Editing a minibinder against a Bacillaceae AIR synthase related protein

The target is an AIR synthase related protein from Bacillaceae, or possibly one domain of it: MKDEFDFIEMVKPSHHNQASLILGIGDDAAVYESTPKLREVICVDTMIEGVHFTKDTLSAFQIGRKALAINVSDLAAMGAIPRFYLVSIAIPPEWNDQELADLYVGMEKLARTFNMDLIGGDTVSAKDSLVISVTAVGQVEDHVELYRSSRSWRCRFCHWLRRYVGCRARAIVKGRSEWFL

The starting design was a 63-residue minibinder: GRRRRSAEEEAERRYEMQLVRIFMNLIKVILEDNPDLSEEDREILRKLYKEAQAFLKELEEEQ

Backbone model:
């Protein structure tokens, strides 16, 4: 891909899932409206070709899907509702436009399940390996009274997910179990 | 019948429902995408899914 603007047009969403998104991908920055009494939760995770996956272990679609799924898991472990994601990607010469499109379709399909919008990112060249870093934004209630009303379900699910994320989020990629507990 | 701040109570229920749906969908993704999960972990996830589903149904009926 010779032009970052051509790539942006290729991956630009045709539909917004979040009404709070005011200005999406396509300019210098995204703009979204915050929600009173909710806290912003932000996480980032990076996957590297040759470390976390290869073309033989995951398809392009699966790579995109897992890159976002790791972030959704992190948000959920904090009790946050996912809203937006950004993708920073370094692309080596061996990755063609169709593979890149398939990767973004994998992310987009999962994003629709969790009602998330792609709102930005960065695209650069890489020498040898594809590197993808996904940043996700969600919201969580900061009110103690609301937490108590959902205590039996939310606390149990959040505690399980936190434990799983600590042990399993990086195990989505083959051969990574020794990296985390 | 409304007993308290209905707007705040409704907002809390909607938030809980959203979060439960996120957990259910995430459990499905984990089960689908991780064939190397132990059977013990799979059973835990299936049980959590059923509990979440039952809880979601209770929340929907409270409306």
């Amino acid at each position: 891909m010779k032009d970052e603007f051509d790539f942006i047009e290729m991956v630009k969403p045709s539909h917004h899932n979040q009404a709070s998104l005011i200005l999406g991908i396509g300019d210098d920055a995204a703009v979204y409206e915050s929600t009173p009494k909710l806290r912003e939760v932000i996480c980032v995770d990076t996957m590297i070709e040759g470390v976390h996956f290869t073309k033989d272990t995951l398809s392009a679609f699966q790579i995109g899907r897992k890159a976002l799924a790791i972030n959704v898991s992190d948000l959920a472990a904090m009790g946050a509702i996912p809203r937006f994601y950004l993708v920073s990607i370094a692309i080596p010469p061996e990755w063609n436009d169709q593979e890149l499109a398939d990767l973004y379709v994998g992310m987009e399909k999962l994003a629709r399940t969790f009602n998330m919008d792609l709102i930005g990112g960065d695209t650069v060249s890489a020498k040898d390996s594809l590197v993808i870093s996904v940043t996700a934004v969600g919201q969580v209630e900061d009110h103690v009274e609301l937490y108590r009303s959902s205590r039996s379900w939310r606390c149990r699910f959040c505690h399980w997910l936190r434990r799983y994320v600590g042990c399993r989020a990086r195990a989505i990629v083959k051969g990574r179990s020794e990296w985390f507990l | 019948g409304r007993r308290r701040r209905s707007a705040e109570e409704e907002a809390e229920r909607r938030y809980e429902m959203q979060l439960v749906r996120i957990f259910m969908n995430l459990i499905k993704v984990i089960l689908e995408d991780n064939p190397d999960l132990s059977e013990e972990d799979r059973e835990i996830l299936r049980k959590l899914y059923k509990e979440a589903q039952a809880f979601l149904k209770e929340l929907e009926e409270e409306q």

All structures and outcomes here were computed, and none was measured in an experiment.

The first round put lysine in place of both Tyr15 and Asp33 in the binder's first helix. The pair scored far below the starting design, which remained the template, the design to build on. Tyr15 had hydrogen-bonded to the backbone of the target's Gly79 and rested against Ile81 and Glu141, while Asp33 had formed a salt bridge with the target's Arg65. The variant could not be placed reliably on the target. Losing a ring and putting a positive charge near an arginine are both plausible causes.

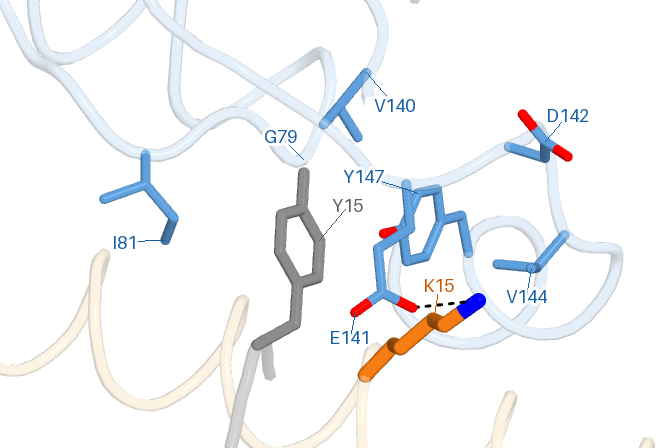
Lysine in place of Tyr15, with the old side chain in gray, the new one in orange and target residues including Gly79, Ile81 and Glu141 in blue. Dashes in these pictures mark polar contacts in a single prediction; the discussion ignores those that don't recur across predictions.

Round two tried phenylalanine in place of Tyr15. It outperformed the starting design in silico and became the template. Without its hydroxyl, the ring gave up the hydrogen bond to the target's Gly79, but it kept Ile81 and Glu141 and also reached Leu38, Gln139 and Val140. This suggests that fitting against these target strands mattered more than the hydrogen bond.

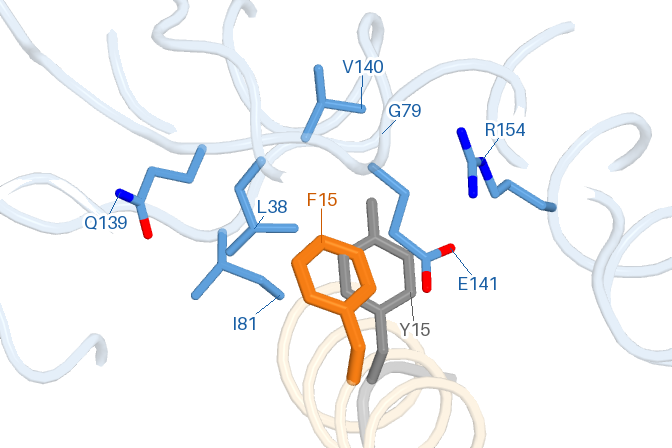
Phenylalanine in place of Tyr15, with the target's Leu38, Ile81 and Gln139 to Glu141.

Next came phenylalanine in place of Leu19, one helical turn along. This was predicted to be very harmful and was dropped. The ring kept leucine's contacts with the target's Gly79, Ile81 and Arg154 and added Ala76, but the binder's Phe15 lost Leu38, Gln139 and Val140. The extra bulk may have pushed that neighbor out of position.

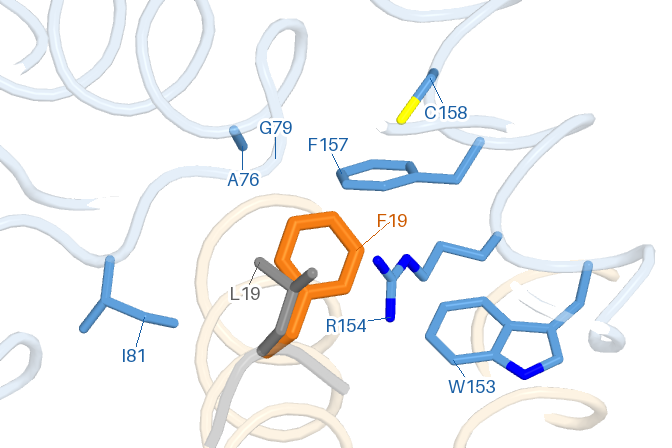
Phenylalanine in place of Leu19, with the target's Ala76, Gly79, Ile81 and Arg154.

Round four combined alanine in place of Ile30, in the first helix, with tyrosine in place of Phe55, in the second. The variant scored below the template and was set aside. Ile30 had lain against the target's Trp160, Trp179 and Leu181, whereas the small alanine met only Tyr164. Tyr55 stayed on the target's Trp153 and hydrogen-bonded to it, but left Ser149 and Ser150. The binder's Ile27 and Val29 also lost hydrophobic contacts.

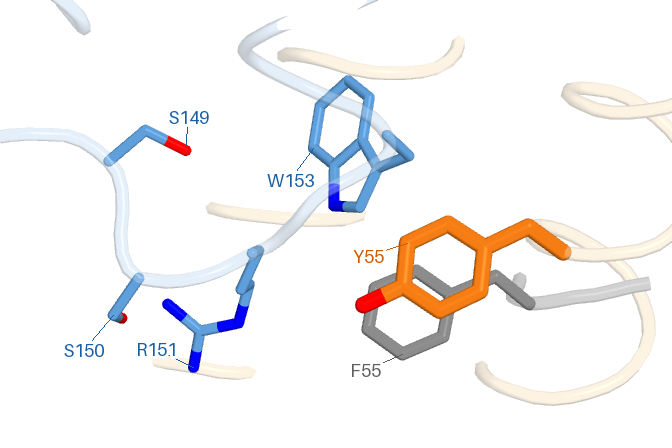
Tyrosine in place of Phe55, with the target's Ser149, Ser150 and Trp153.

In round five, tyrosine in place of Arg13 was predicted to be harmless, though no help, and the template stood. Neither side chain made lasting contact with the target from this spot in the first helix, which probably explains the indifference.

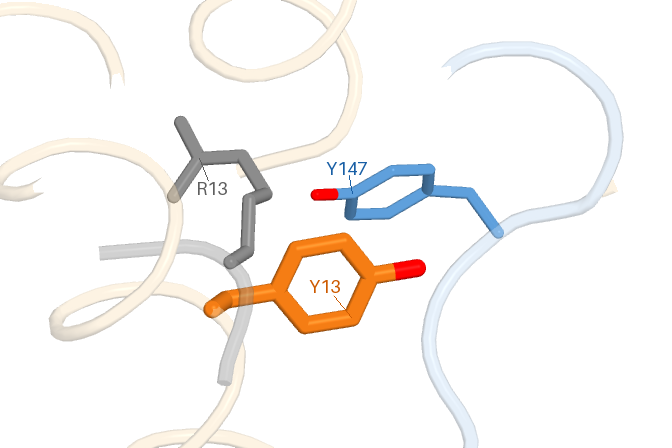
Tyrosine in place of Arg13, with the target's Tyr147.

Methionine in place of Leu37, in the loop between the binder's helices, scored about level with the template in round six and was not kept. Leucine had leaned on the target's Tyr164, while methionine only grazed Tyr164 and Leu181. Close packing here seemed to count for little.

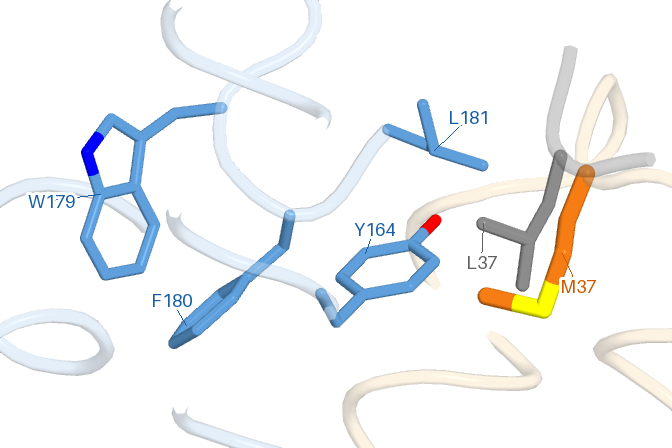
Methionine in place of Leu37, with the target's Tyr164 and Leu181.

Round seven tested tyrosine in place of Phe55 by itself. It was expected neither to help nor to hurt, so phenylalanine stayed. The new ring kept the target's Trp153 and exchanged Ser149 and Ser150 for Arg151. That points to alanine at position 30 as the likelier problem in round four, perhaps because it was too small to cover the hydrophobic surface there.

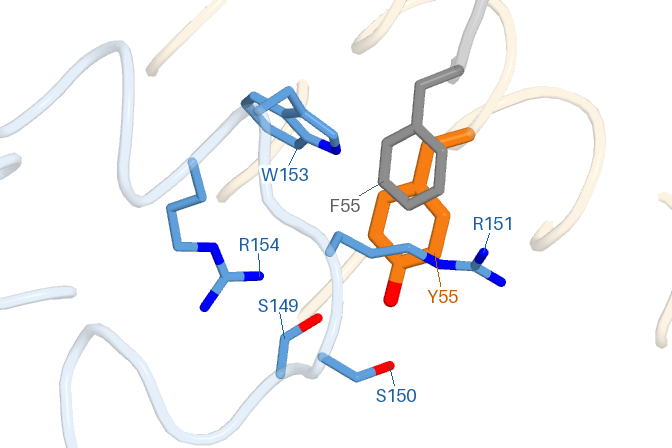
Tyrosine in place of Phe55, with the target's Arg151 and Trp153.

Round eight put methionine in place of Asn34, in the binder's loop. It underperformed badly in silico and was discarded. Asparagine had only brushed the target's Lys66, Glu178, Trp179 and Phe180, and the variant gave no trustworthy model of the complex. Such light contacts do not explain the loss, although asparagine often helps a chain turn out of a helix.

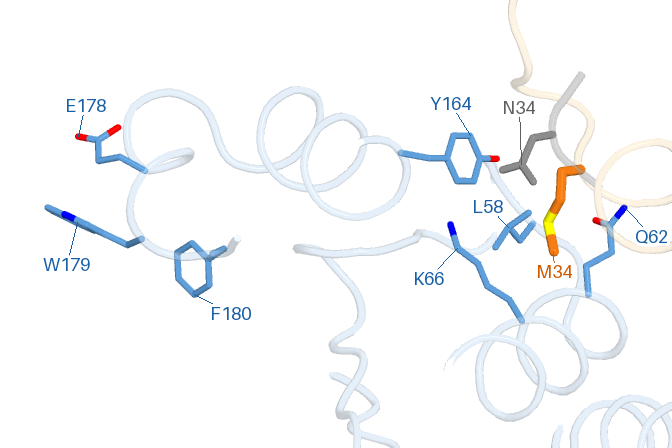
Methionine in place of Asn34, with the target's Lys66, Glu178, Trp179 and Phe180.

Round nine paired tryptophan in place of Phe15 with aspartate in place of Asn25, both in the first helix. Together they were expected to hurt considerably, and neither was kept. Trp15 touched the same target residues as phenylalanine, and Asp25 still lay against the target's Thr113 and Phe114, though the binder's Leu19 lost the target's Arg154. The contacts say little about why. An oversized ring or a charge beside a hydrophobic surface could each be responsible.

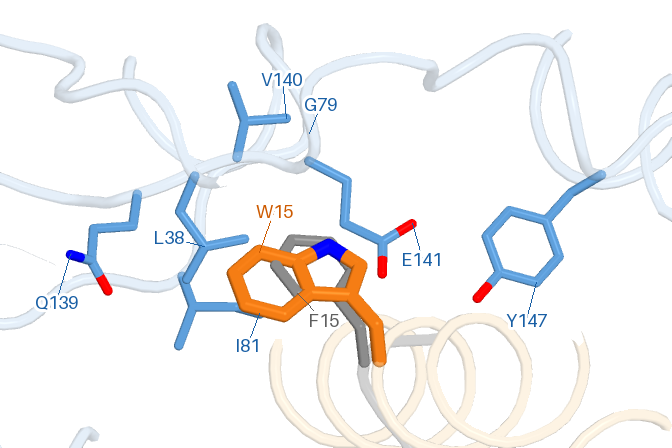
Tryptophan in place of Phe15, with the target's Leu38, Ile81 and Gln139 to Glu141.

Round ten brought histidine in place of Glu12, in the first helix, and methionine in place of Ile44, in the second. This variant scored above the template and replaced it, carrying Phe15 along. Glu12 had hardly reached the target's Glu141, Glu145 and Leu146, but histidine settled against Glu141 and hydrogen-bonded to it. Met44 only skimmed the target's Trp160, where isoleucine had packed. Elsewhere, the binder's Asn34 gained hydrogen bonds to the target's Tyr164 and Arg168, and its Ile30 met Tyr164. Replacing an acid near other acids with a hydrogen bond donor makes chemical sense, but neither edit was tested alone.

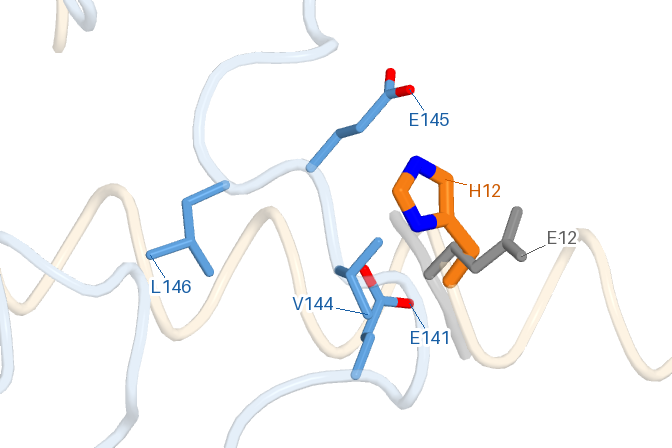
Histidine in place of Glu12, with the target's Glu141, Glu145 and Leu146.

Valine in place of Phe23 and phenylalanine in place of Leu48 followed in round eleven. The pair scored on a par with the new template and was not adopted. In the first helix, Phe23 had touched the target's Ala76, Trp153, Arg154, Phe157 and Cys158, of which valine retained only Phe157. From the second helix, Phe48 extended leucine's contact with Phe157 to Arg156 and Trp160. One side chain's growth may have offset the other's shrinkage.

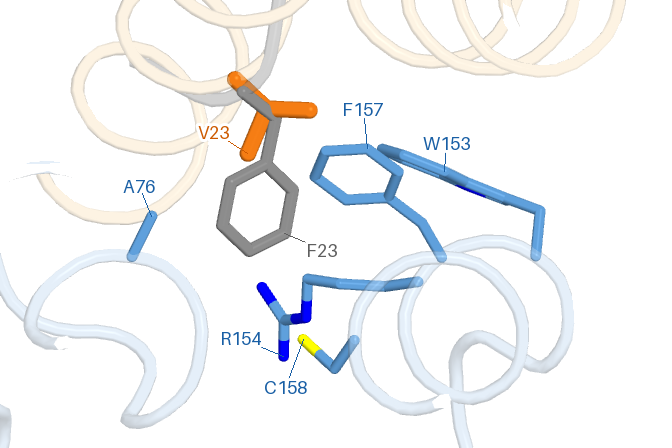
Valine in place of Phe23, with the target's Ala76, Trp153, Arg154, Phe157 and Cys158.

Round twelve used lysine in place of Leu26 and valine in place of Glu51. The combination was predicted to be severely harmful and was dropped. Leu26, in the first helix, had nestled among the target's Val72, Ser73, Phe114 and Phe157, and Glu51, in the second, had formed a salt bridge with Arg156. No dependable binding arrangement emerged for the variant. It both put a charge at a largely hydrophobic site and removed a salt bridge partner, so either edit could have contributed.

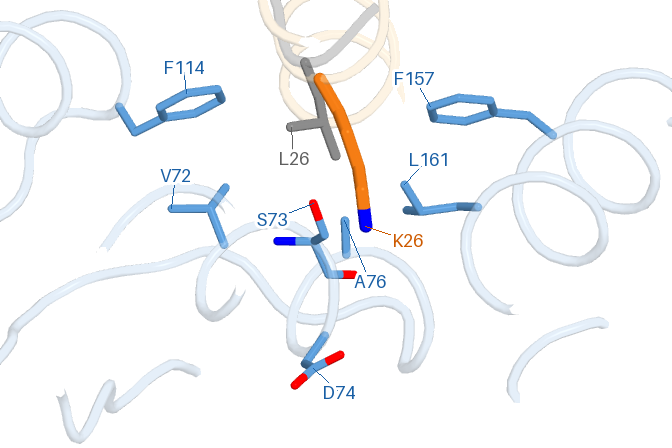
Lysine in place of Leu26, laid onto the earlier design's pose, with the target's Val72, Ser73, Phe114 and Phe157.

In round thirteen, glutamate in place of Gln18 and aspartate in place of Phe55 made no clear difference in silico, and the template held. Glu18, in the first helix, lay against the target's Ile81 as glutamine had. Asp55 traded packing on the target's Trp153 for a hydrogen bond to it and a salt bridge with Arg151, which also paired with the binder's Glu16. Meanwhile, the binder's Leu19, Ile30 and Asn34 lost contacts.

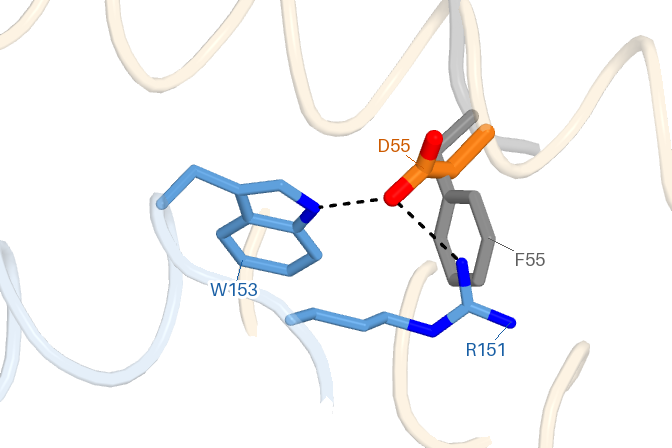
Aspartate in place of Phe55, with the target's Arg151 and Trp153.

Round fourteen isolated aspartate in place of Phe55. It too scored about the same as the template and was left out. The same bonds to the target's Arg151 and Trp153 appeared, again with losses at the binder's Leu19, Ile30 and Asn34. Position 55 apparently accepted either a ring or an acid, and the Gln18 edit seemed to have mattered little.

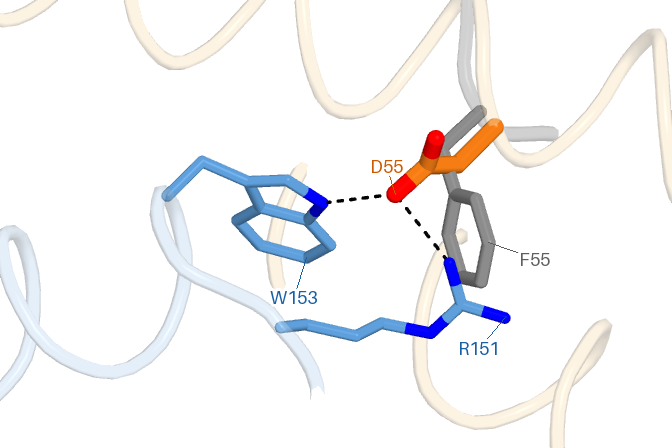
Aspartate in place of Phe55 as a single edit, with the target's Arg151 and Trp153.

Round fifteen put methionine in place of Glu16 and tyrosine in place of Phe23, both in the first helix. These were predicted to be harmless but offered no gain, and were not kept. Met16 reached the target's Arg154, where glutamate had no persistent partner. Tyr23 kept the target's Ala76 and Phe157, hydrogen-bonded to the Ala76 backbone and added Leu161, but lost Trp153, Arg154 and Cys158. Gains and losses may have canceled.

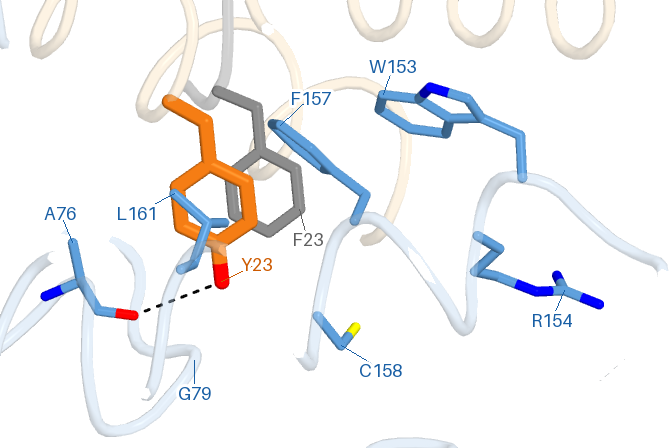
Tyrosine in place of Phe23, with the target's Ala76, Phe157 and Leu161.

With methionine in place of Ile22 and tryptophan in place of Glu58, round sixteen scored neither clearly above nor below the template, which stayed. Met22, in the first helix, preserved isoleucine's contacts with the target's Pro82 and Phe114 and added Ala76, while the binder's Ile30 and Asn34 lost contacts. Position 58, late in the second helix, did not engage the target with either side chain.

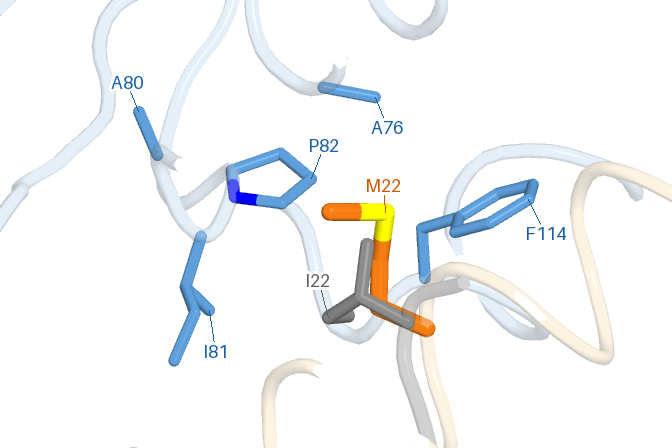
Methionine in place of Ile22, with the target's Ala76, Pro82 and Phe114.

Glutamine in place of Glu60, in round seventeen, was expected to have little effect and was not carried forward. Neither residue held a contact with the target from the end of the second helix, so the charge there was probably unimportant.

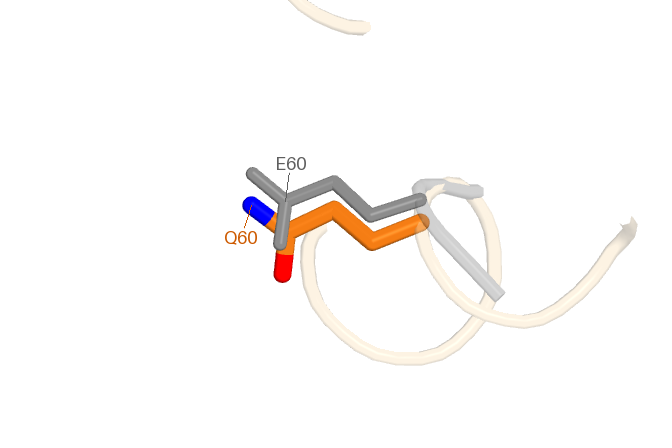
Glutamine in place of Glu60, with no target residue close enough to be drawn.

Round eighteen tried arginine in place of Leu26. It scored far below the template and was discarded. Where leucine had fitted against the target's Val72, Ser73, Phe114 and Phe157, the arginine variant could not be positioned with any certainty. This site likely resists a long, positively charged side chain, which would also fit the lysine result in round twelve.

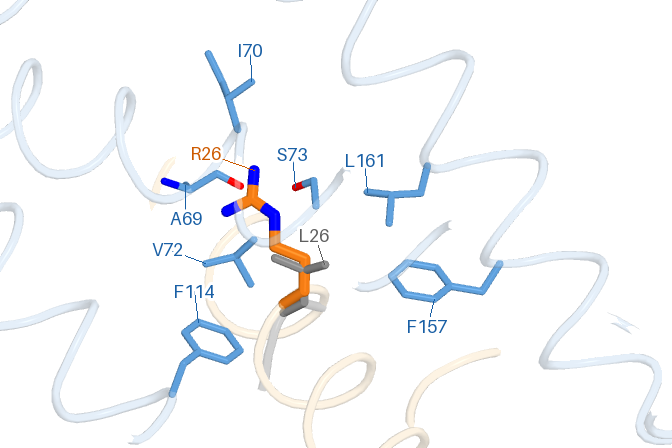
Arginine in place of Leu26, laid onto the earlier design's pose, with the target's Val72, Ser73, Phe114 and Phe157.

The best design was the template from round ten, carrying His12, Phe15 and Met44. It far outperformed the starting design in silico, and its interface was predicted with confidence.

Its sequence was: GRRRRSAEEEAHRRFEMQLVRIFMNLIKVILEDNPDLSEEDREMLRKLYKEAQAFLKELEEEQ

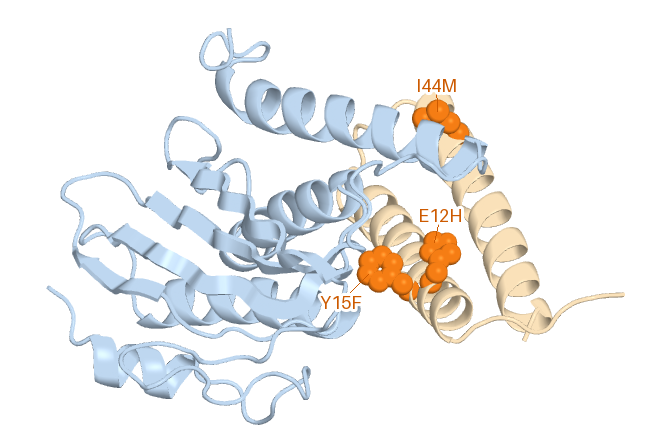
The final complex, with the target in pale blue, the binder in pale orange and the side chains that differ from the start as orange spheres.

For this target, the predictions favor a hydrophobic face along the binder's first helix. Position 15 suits phenylalanine, set against the target's Leu38, Ile81 and Gln139 to Glu141. Position 19 prefers leucine to a ring, and position 26 wants leucine between the target's Phe114 and Phe157. Position 30 probably needs more bulk than alanine beside the target's Trp160. Hydrophobic side chains at 22 and 23 complete this face, with some freedom in shape.

Around that core, the favored model has polar links from binder to target: His12 to Glu141, Glu32 and Asp33 to Arg65, Asn34 to Tyr164 and Arg168, Asp36 to Arg168, and Glu51 to Arg156. Their individual worth is mostly untested, and His12 arrived together with Met44. Binder positions 13, 37, 55, 58 and 60 tolerated the edits tried. The predictions argue against a positive charge at 26, phenylalanine at 19 and methionine at 34, and against lysines at 15 and 33 together or tryptophan at 15 with aspartate at 25.